Target, a transposon protein from Caballeronia: MTAGQMLLDGASVEAVAEQLHLSTQTVKRYRAIVSAGGLEALQKMGVGGRSSVLDQEALEWIASALKGPARAHGFESDAWTNARLRALIERRYGVRFSRVYIWQIATNLGLGHLLSKSRR

Starting design, a 66-residue minibinder: SEEYVREMFEYLRENYPELAELMERLRDIGFPEDELIMMYDYLMRNPSPKIVEKMKEMIRDLLAEQ

Co-folded model of the target and the binder:
């Protein structure tokens, strides 16, 4: 199930965002791309035409990354944040999730405390 | 919808007053309502004091980004 296919089937922006855990801004951008160039335009971007569900291997990789320093993944400090995890997932898997879903991913892994902005 | 969001905040004010206040602050600065609904739906599926405290912490971090 893909964002592009859902949009072609007539799903609302809100329905796609909720179903695929994407921000509404992201879904609006995909809708504009699909409207202008069809599914092929989304496929050329490497996003929107794929399932946004992270499989077990992806979740294990994310957990491993969070247990190490953010600097190992190109960030300027060792601390993780919601924005850094969001960027990591987008870079690695091509999906820009909503900030709340990023928090849910970390929380479901038992690692949500690593996204705290508390100093350490 | 506006009705769902109204009912959501009524429930939160009665049952989770500190969380409700934080979520209202997010809404006041323009945070997307669909993400507020996601927070609410997650809490309803995972009701525990630990989740409430983690969610309050996350919201405080979001507010501090402004």
């Amino acid at each position: 199930m893909t964002a592009g296919q859902m949009l072609l089937d007539g799903a609302s922006v809100e329905a796609v965002a909720e179903q695929l855990h994407l921000s509404t801004q992201t879904v609006k951008r995909y809708r504009a791309i699909v409207s202008a160039g069809g599914l092929e335009a989304l496929q050329k971007m490497g996003v929107g035409g794929r399932s946004s569900v992270l499989d077990q291997e992806a979740l294990e990789w994310i957990a491993s990354a969070l247990k190490g320093p953010a600097r190992a993944h190109g960030f300027e400090s060792d601390a993780w944040t919601n924005a850094r995890l969001r960027a990591l997932i987008e870079r690695r898997y091509g999906v820009r999730f909503s900030r709340v879903y990023i928090w849910q991913i970390a929380t479901n892994l038992g690692l949500g405390h690593l996204l705290s902005k508390s100093r350490r | 919808s506006e009705e769902y969001v109204r009912e959501m905040f009524e429930y939160l004010r009665e049952n989770y007053p500190e969380l409700a206040e934080l979520m209202e602050r997010l809404r006041d600065i323009g945070f997307p309502e669909d993400e507020l609904i996601m927070m609410y739906d997650y809490l309803m599926r995972n009701p525990s004091p630990k989740i409430v405290e983690k969610m309050k912490e996350m919201i405080r971090d979001l507010l501090a980004e402004q």

The site centres on the target helix carrying Val100, Tyr101 and Trp103. Binder helix 3 lies against this stretch, while helix 4 covers Trp103 and reaches the target loop at Ser116 and Lys117. All structures and outcomes here come from computed predictions, not from measurements. Each step starts from the best design so far, called the reference, and its substitutions are kept only if they improve on it.

Arginine 45 to lysine brings a predicted gain in complex formation. Neither side chain makes a lasting target contact from this helix 3 position, so the contacts do not explain the result, although the binder shifts on the target. Lys45 joins the reference.

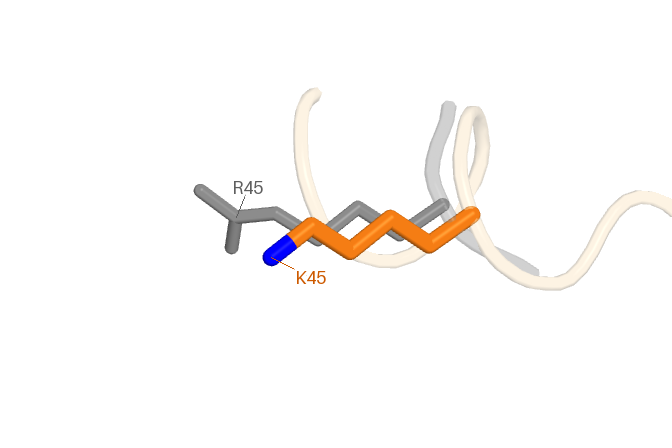
Arginine 45 to lysine, with the old side chain gray and the new one orange; target residues, blue in close-ups, are too distant to appear here. Here and below, any dashes link polar atoms that lie close in one sampled model; a bond that most other predictions lack is treated as absent in the text.

Upon changing leucine 62 to phenylalanine, the complex is predicted to form far less readily. Leu62, on helix 4, rests against the target's Arg99, and the variant has no reliable placement. The larger ring may not fit the way this reference sits on the target.

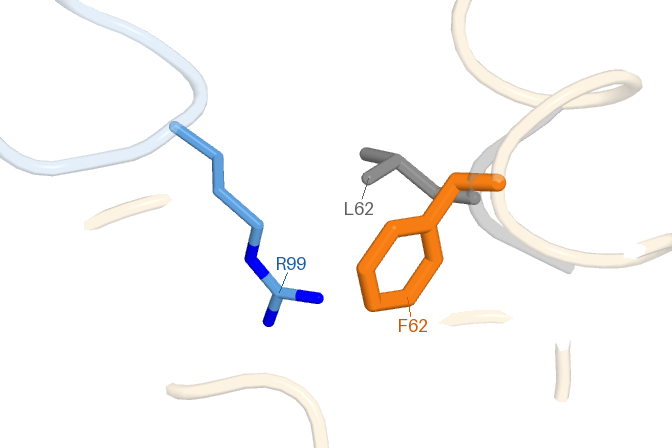
Leucine 62 to phenylalanine, overlaid beside target Arg99.

With phenylalanine 31 to tryptophan, methionine 38 to glutamate and aspartate 61 to glutamate, the binder is expected to bind far less tightly. In the reference, loop residue Phe31 meets target Arg99 and Val100, Met38 on helix 3 covers target Val100 and Tyr101, and Asp61 on helix 4 grazes the target loop. No convincing complex emerges. Burying a charge at position 38 is a plausible cost, but the three effects cannot be separated.

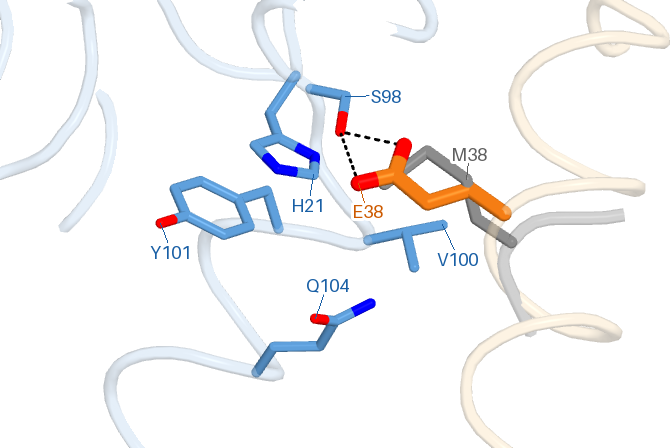
Methionine 38 to glutamate among target His21, Ser98, Val100, Tyr101 and Gln104.

Methionine 55 to aspartate is a large loss for predicted binding. Met55 on helix 4 lies against target Trp103, and the variant cannot be placed with confidence. A short, charged side chain probably makes a poor cover for the indole ring.

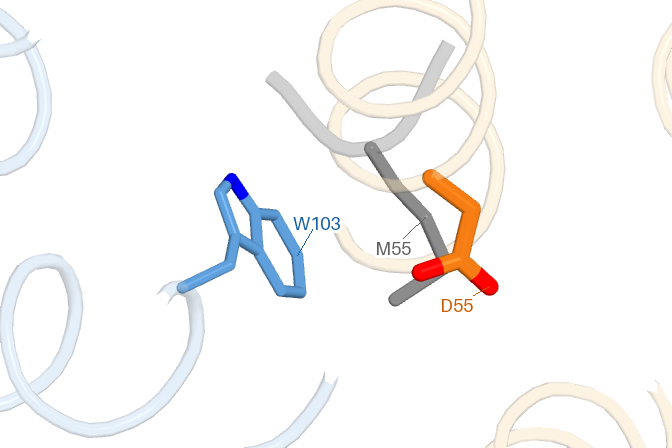
Methionine 55 to aspartate beside target Trp103.

For modelled binding, isoleucine 51 to glutamate, lysine 54 to glutamine and leucine 62 to valine are together very harmful. All lie on helix 4: Ile51 brushes target Trp103 and Thr107, Lys54 brushes Trp103 and His113, and Leu62 leans on Arg99. The variant's position is uncertain. Either an acid near Trp103 or valine's shorter reach could contribute.

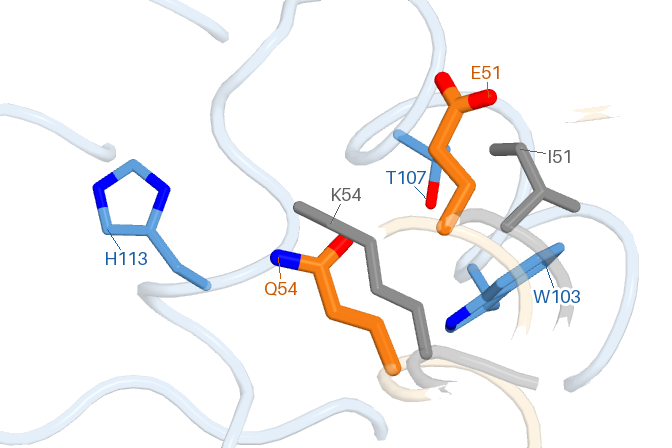
Isoleucine 51 to glutamate and lysine 54 to glutamine, overlaid near target Trp103, Thr107 and His113.

As a result of proline 32 to lysine, glutamate 35 to phenylalanine and aspartate 61 to leucine, much predicted affinity is lost. Loop residue Pro32 and Asp61 only skim the target, whereas Glu35 on helix 3 sits against target Ser98 and Val100 and hydrogen-bonds to the Val100 backbone. Phenylalanine cannot make that bond, which may be one reason no clear binding mode remains.

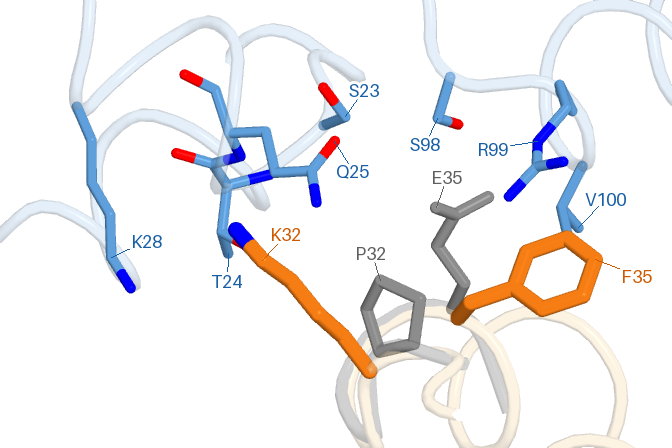
Glutamate 35 to phenylalanine and proline 32 to lysine, overlaid near target Thr24, Ser98, Arg99 and Val100.

Glutamate 35 to arginine, on its own, brings a large predicted loss in complex formation. The variant has no dependable placement. A carboxylate can accept a hydrogen bond from the backbone of target Val100, whereas arginine is a donor and would put positive charge beside target Arg99. Together with the previous step, this suggests that the position needs an acceptor.

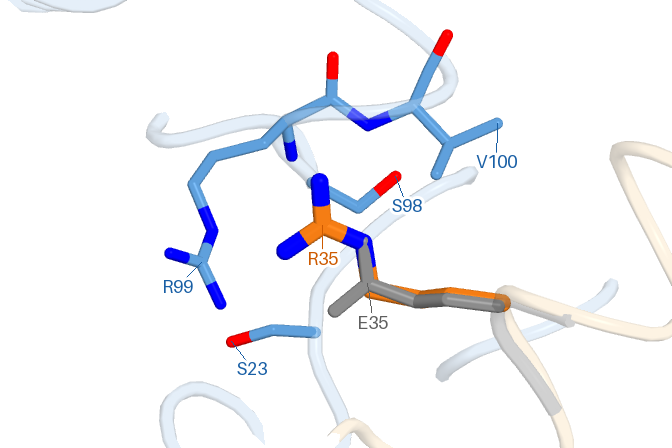
Glutamate 35 to arginine, overlaid near target Ser23, Ser98, Arg99 and Val100.

Upon changing methionine 58 to glutamine, the modelled complex forms far less readily. Met58 on helix 4 shares target Trp103 with Met55, and without it the binder finds no settled position. Glutamine is similar in length, so its polarity is the likelier problem.

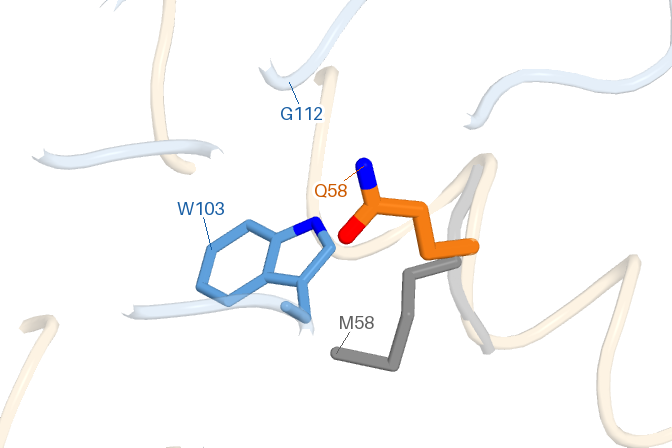
Methionine 58 to glutamine, overlaid beside target Trp103 and Gly112.

With glutamate 35 to arginine, methionine 39 to tryptophan and glutamate 57 to glycine, the binder is predicted to bind much less tightly. Met39 on helix 3 touches target Val100, and Glu57 on helix 4 hydrogen-bonds to target Ser116. The variant yields no trustworthy complex, but Arg35 does that alone, so little can be inferred about the other two substitutions.

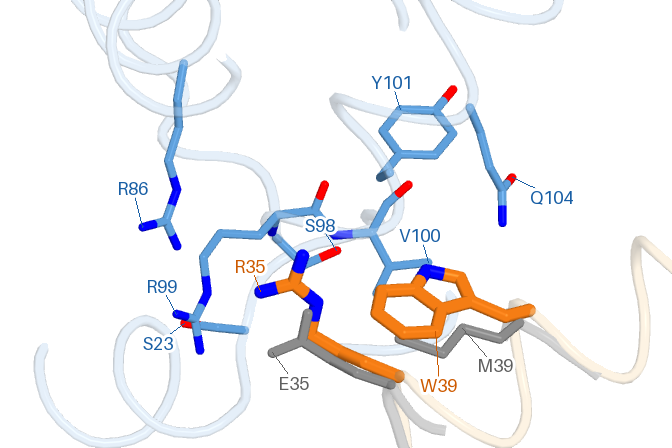
Glutamate 35 to arginine and methionine 39 to tryptophan, overlaid near target Ser98, Arg99, Val100 and Tyr101.

The combination of aspartate 34 to leucine, methionine 38 to glutamine and lysine 54 to methionine is a gain for predicted binding. On helix 3, Asp34 only grazes target Ala17 and Thr24, while Leu34 nestles against the target's nonpolar Ile33, Ala36 and Met45. Gln38 keeps the contacts with target Val100 and Tyr101, adds one with Met45, and hydrogen-bonds to Ser98 and the Met45 backbone; its own backbone bonds to target Gln104. Met54 rests on target Thr107, replacing lysine's faint contacts.

The binder also shifts, so that its Glu35 forms a salt bridge with target Arg99 and its Tyr4 and Asp41 reach target Arg29. Both the nonpolar packing and the hydrogen bonds may help, though no single substitution can take the credit. All three enter the reference.

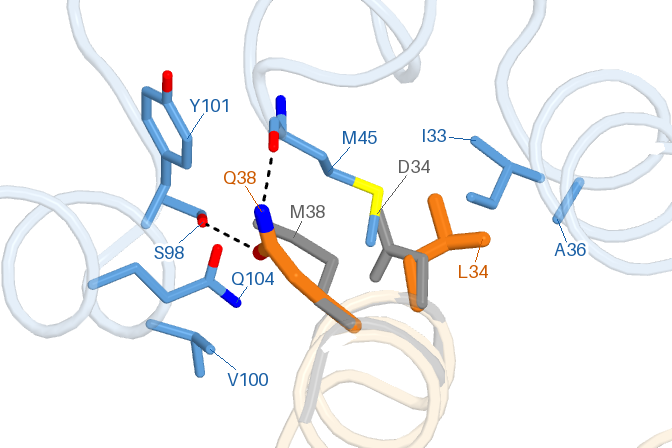
Methionine 38 to glutamine and aspartate 34 to leucine, overlaid among target Ile33, Ala36, Met45, Ser98, Val100, Tyr101 and Gln104.

For computed binding, tyrosine 42 to serine is very harmful. Tyr42 on helix 3 spans target Trp103, Gln104 and Asn108 and hydrogen-bonds to Asn108. Serine keeps a hydroxyl but presumably lacks the ring's reach and surface, and the variant has no reliable placement.

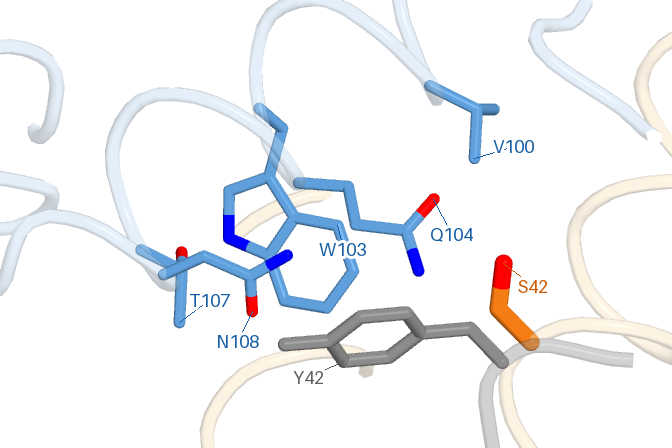
Tyrosine 42 to serine among target Val100, Trp103, Gln104, Thr107 and Asn108.

As a result of leucine 62 to phenylalanine, now made in the updated reference, predicted affinity is gained. Here Leu62 hardly reaches target Arg99, while Phe62 lies against both Arg99 and Asn82. The binder shifts again: its Leu34 trades target Ile33 and Ala36 for Ala17 and Glu18, and its Tyr4 leaves target Arg29. The same substitution is a large predicted loss in the earlier background, so the changes at 34, 38 and 54 may have made room for the ring. Phe62 is kept.

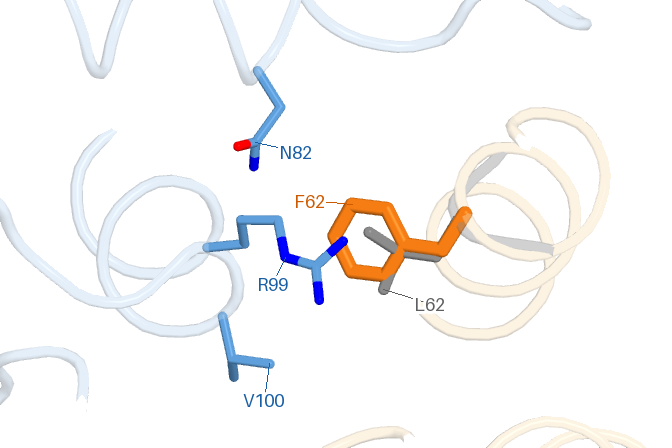
Leucine 62 to phenylalanine, overlaid near target Asn82, Arg99 and Val100.

Glutamine 38 to methionine, aspartate 61 to asparagine and phenylalanine 62 to methionine bring a large predicted loss in complex formation. Met38 touches target Met45, Val100 and Tyr101 but lacks glutamine's bond to Ser98. Asn61 meets target Arg119 in place of aspartate's bond to the Lys117 backbone, and Met62 only skims target Arg99. As the binder shifts, its Leu34 returns to target Ile33 and its Met54 to target Thr107. The lost hydrogen bonds and ring may all matter.

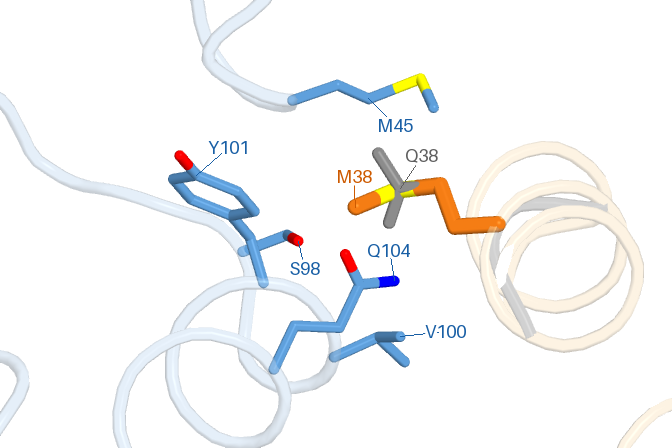
Glutamine 38 to methionine, overlaid among target Met45, Ser98, Val100, Tyr101 and Gln104.

Upon changing methionine 58 to histidine, the complex is expected to form far less readily. The binder adopts a different arrangement, with His58 against target Arg31 and Ala32 instead of Trp103. As with glutamine, a more polar side chain seems unable to replace methionine at the indole.

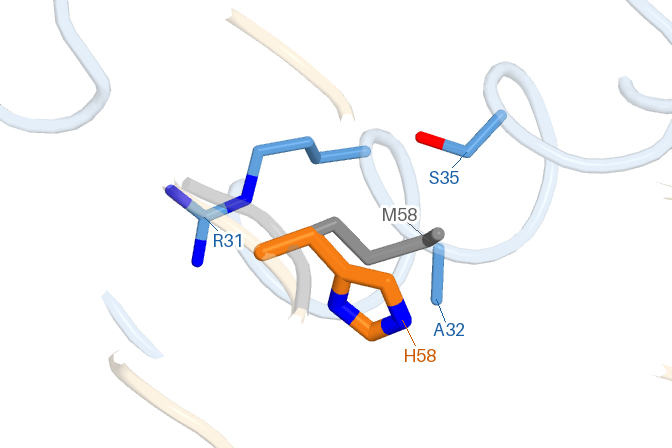
Methionine 58 to histidine, overlaid near target Arg31, Ala32 and Ser35.

With glutamine 38 to glutamate, methionine 54 to phenylalanine and methionine 58 to glutamate, the modelled binder holds the target much less tightly. The original residues contact target Ser98 and Gln104, Gly112, and Trp103 respectively, and the variant has no clear binding mode. A charge at 58 is a likely culprit given the other results there, though it is not isolated.

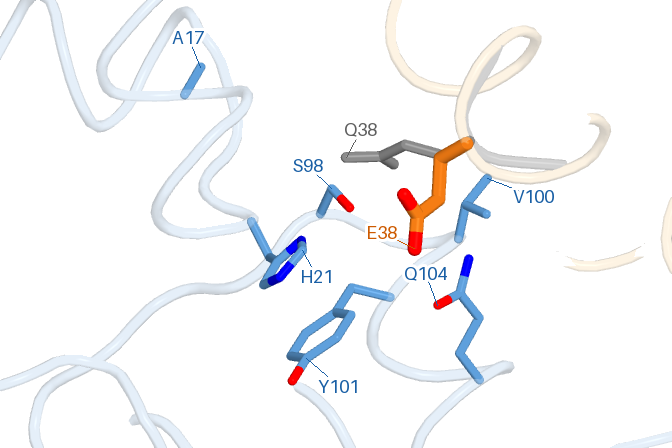
Glutamine 38 to glutamate, overlaid among target Ala17, His21, Ser98, Val100, Tyr101 and Gln104.

The combination of glutamine 38 to aspartate, methionine 54 to threonine and methionine 55 to phenylalanine is a large loss for predicted binding. It alters the partners of target Ser98, Gly112 and Trp103 at once, and no convincing complex emerges. Aspartate may bury a charge, and phenylalanine may be too rigid beside Trp103, but neither is tested alone.

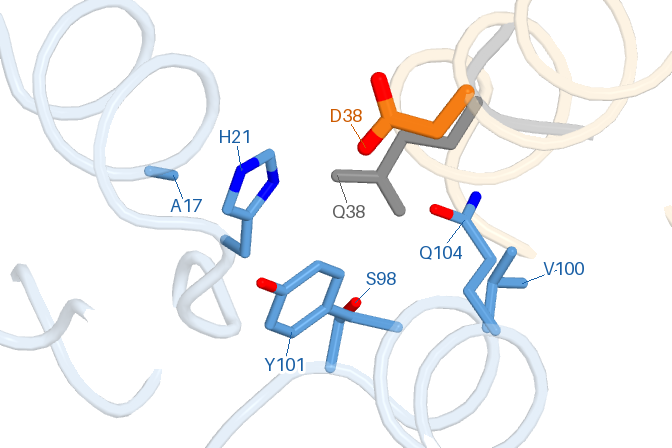
Glutamine 38 to aspartate, overlaid among target Ala17, His21, Ser98, Val100, Tyr101 and Gln104.

The best design carries Leu34, Gln38, Lys45, Met54 and Phe62. It is predicted to be far better than the start, with a confidently modelled interface.

Final design: SEEYVREMFEYLRENYPELAELMERLRDIGFPELELIQMYDYLMKNPSPKIVEMMKEMIRDFLAEQ

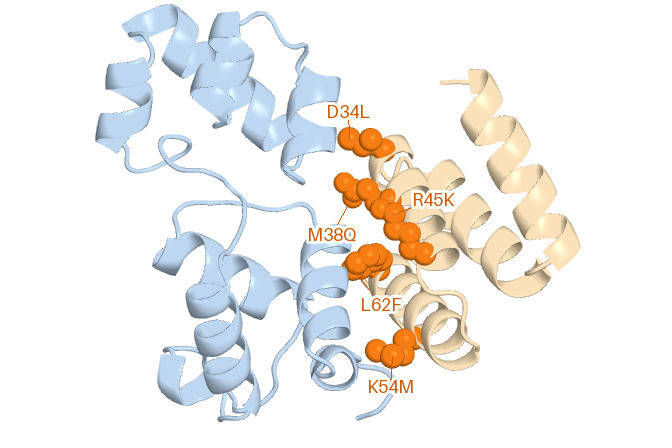
The final complex, with the target pale blue, the binder pale orange and side chains that differ from the start as orange spheres.

The predictions favor a binder that covers target Val100 and Trp103 with nonpolar side chains: Phe31 and Met39 on the valine, and Tyr42, Met55 and Met58 on the tryptophan. Around this core they favor hydrogen bonds from Glu35 to the target backbone at Arg99 and Val100, from a neutral Gln38 to target Ser98, and from Tyr42 to target Asn108. The binder's acidic Glu57, Asp61 and Glu65 complement the target loop at Ser116, Lys117 and Arg119, though none is tested alone. Nonpolar Leu34 and Met54 are favored as a set with Gln38, and Phe62 helps only once that set is present. Lys45 is favored without an evident contact.

The predictions argue against arginine at 35, a small side chain at 42, and polar or charged replacements at 55 and 58. Acids at 38 also look unfavorable, although they appear only alongside other substitutions.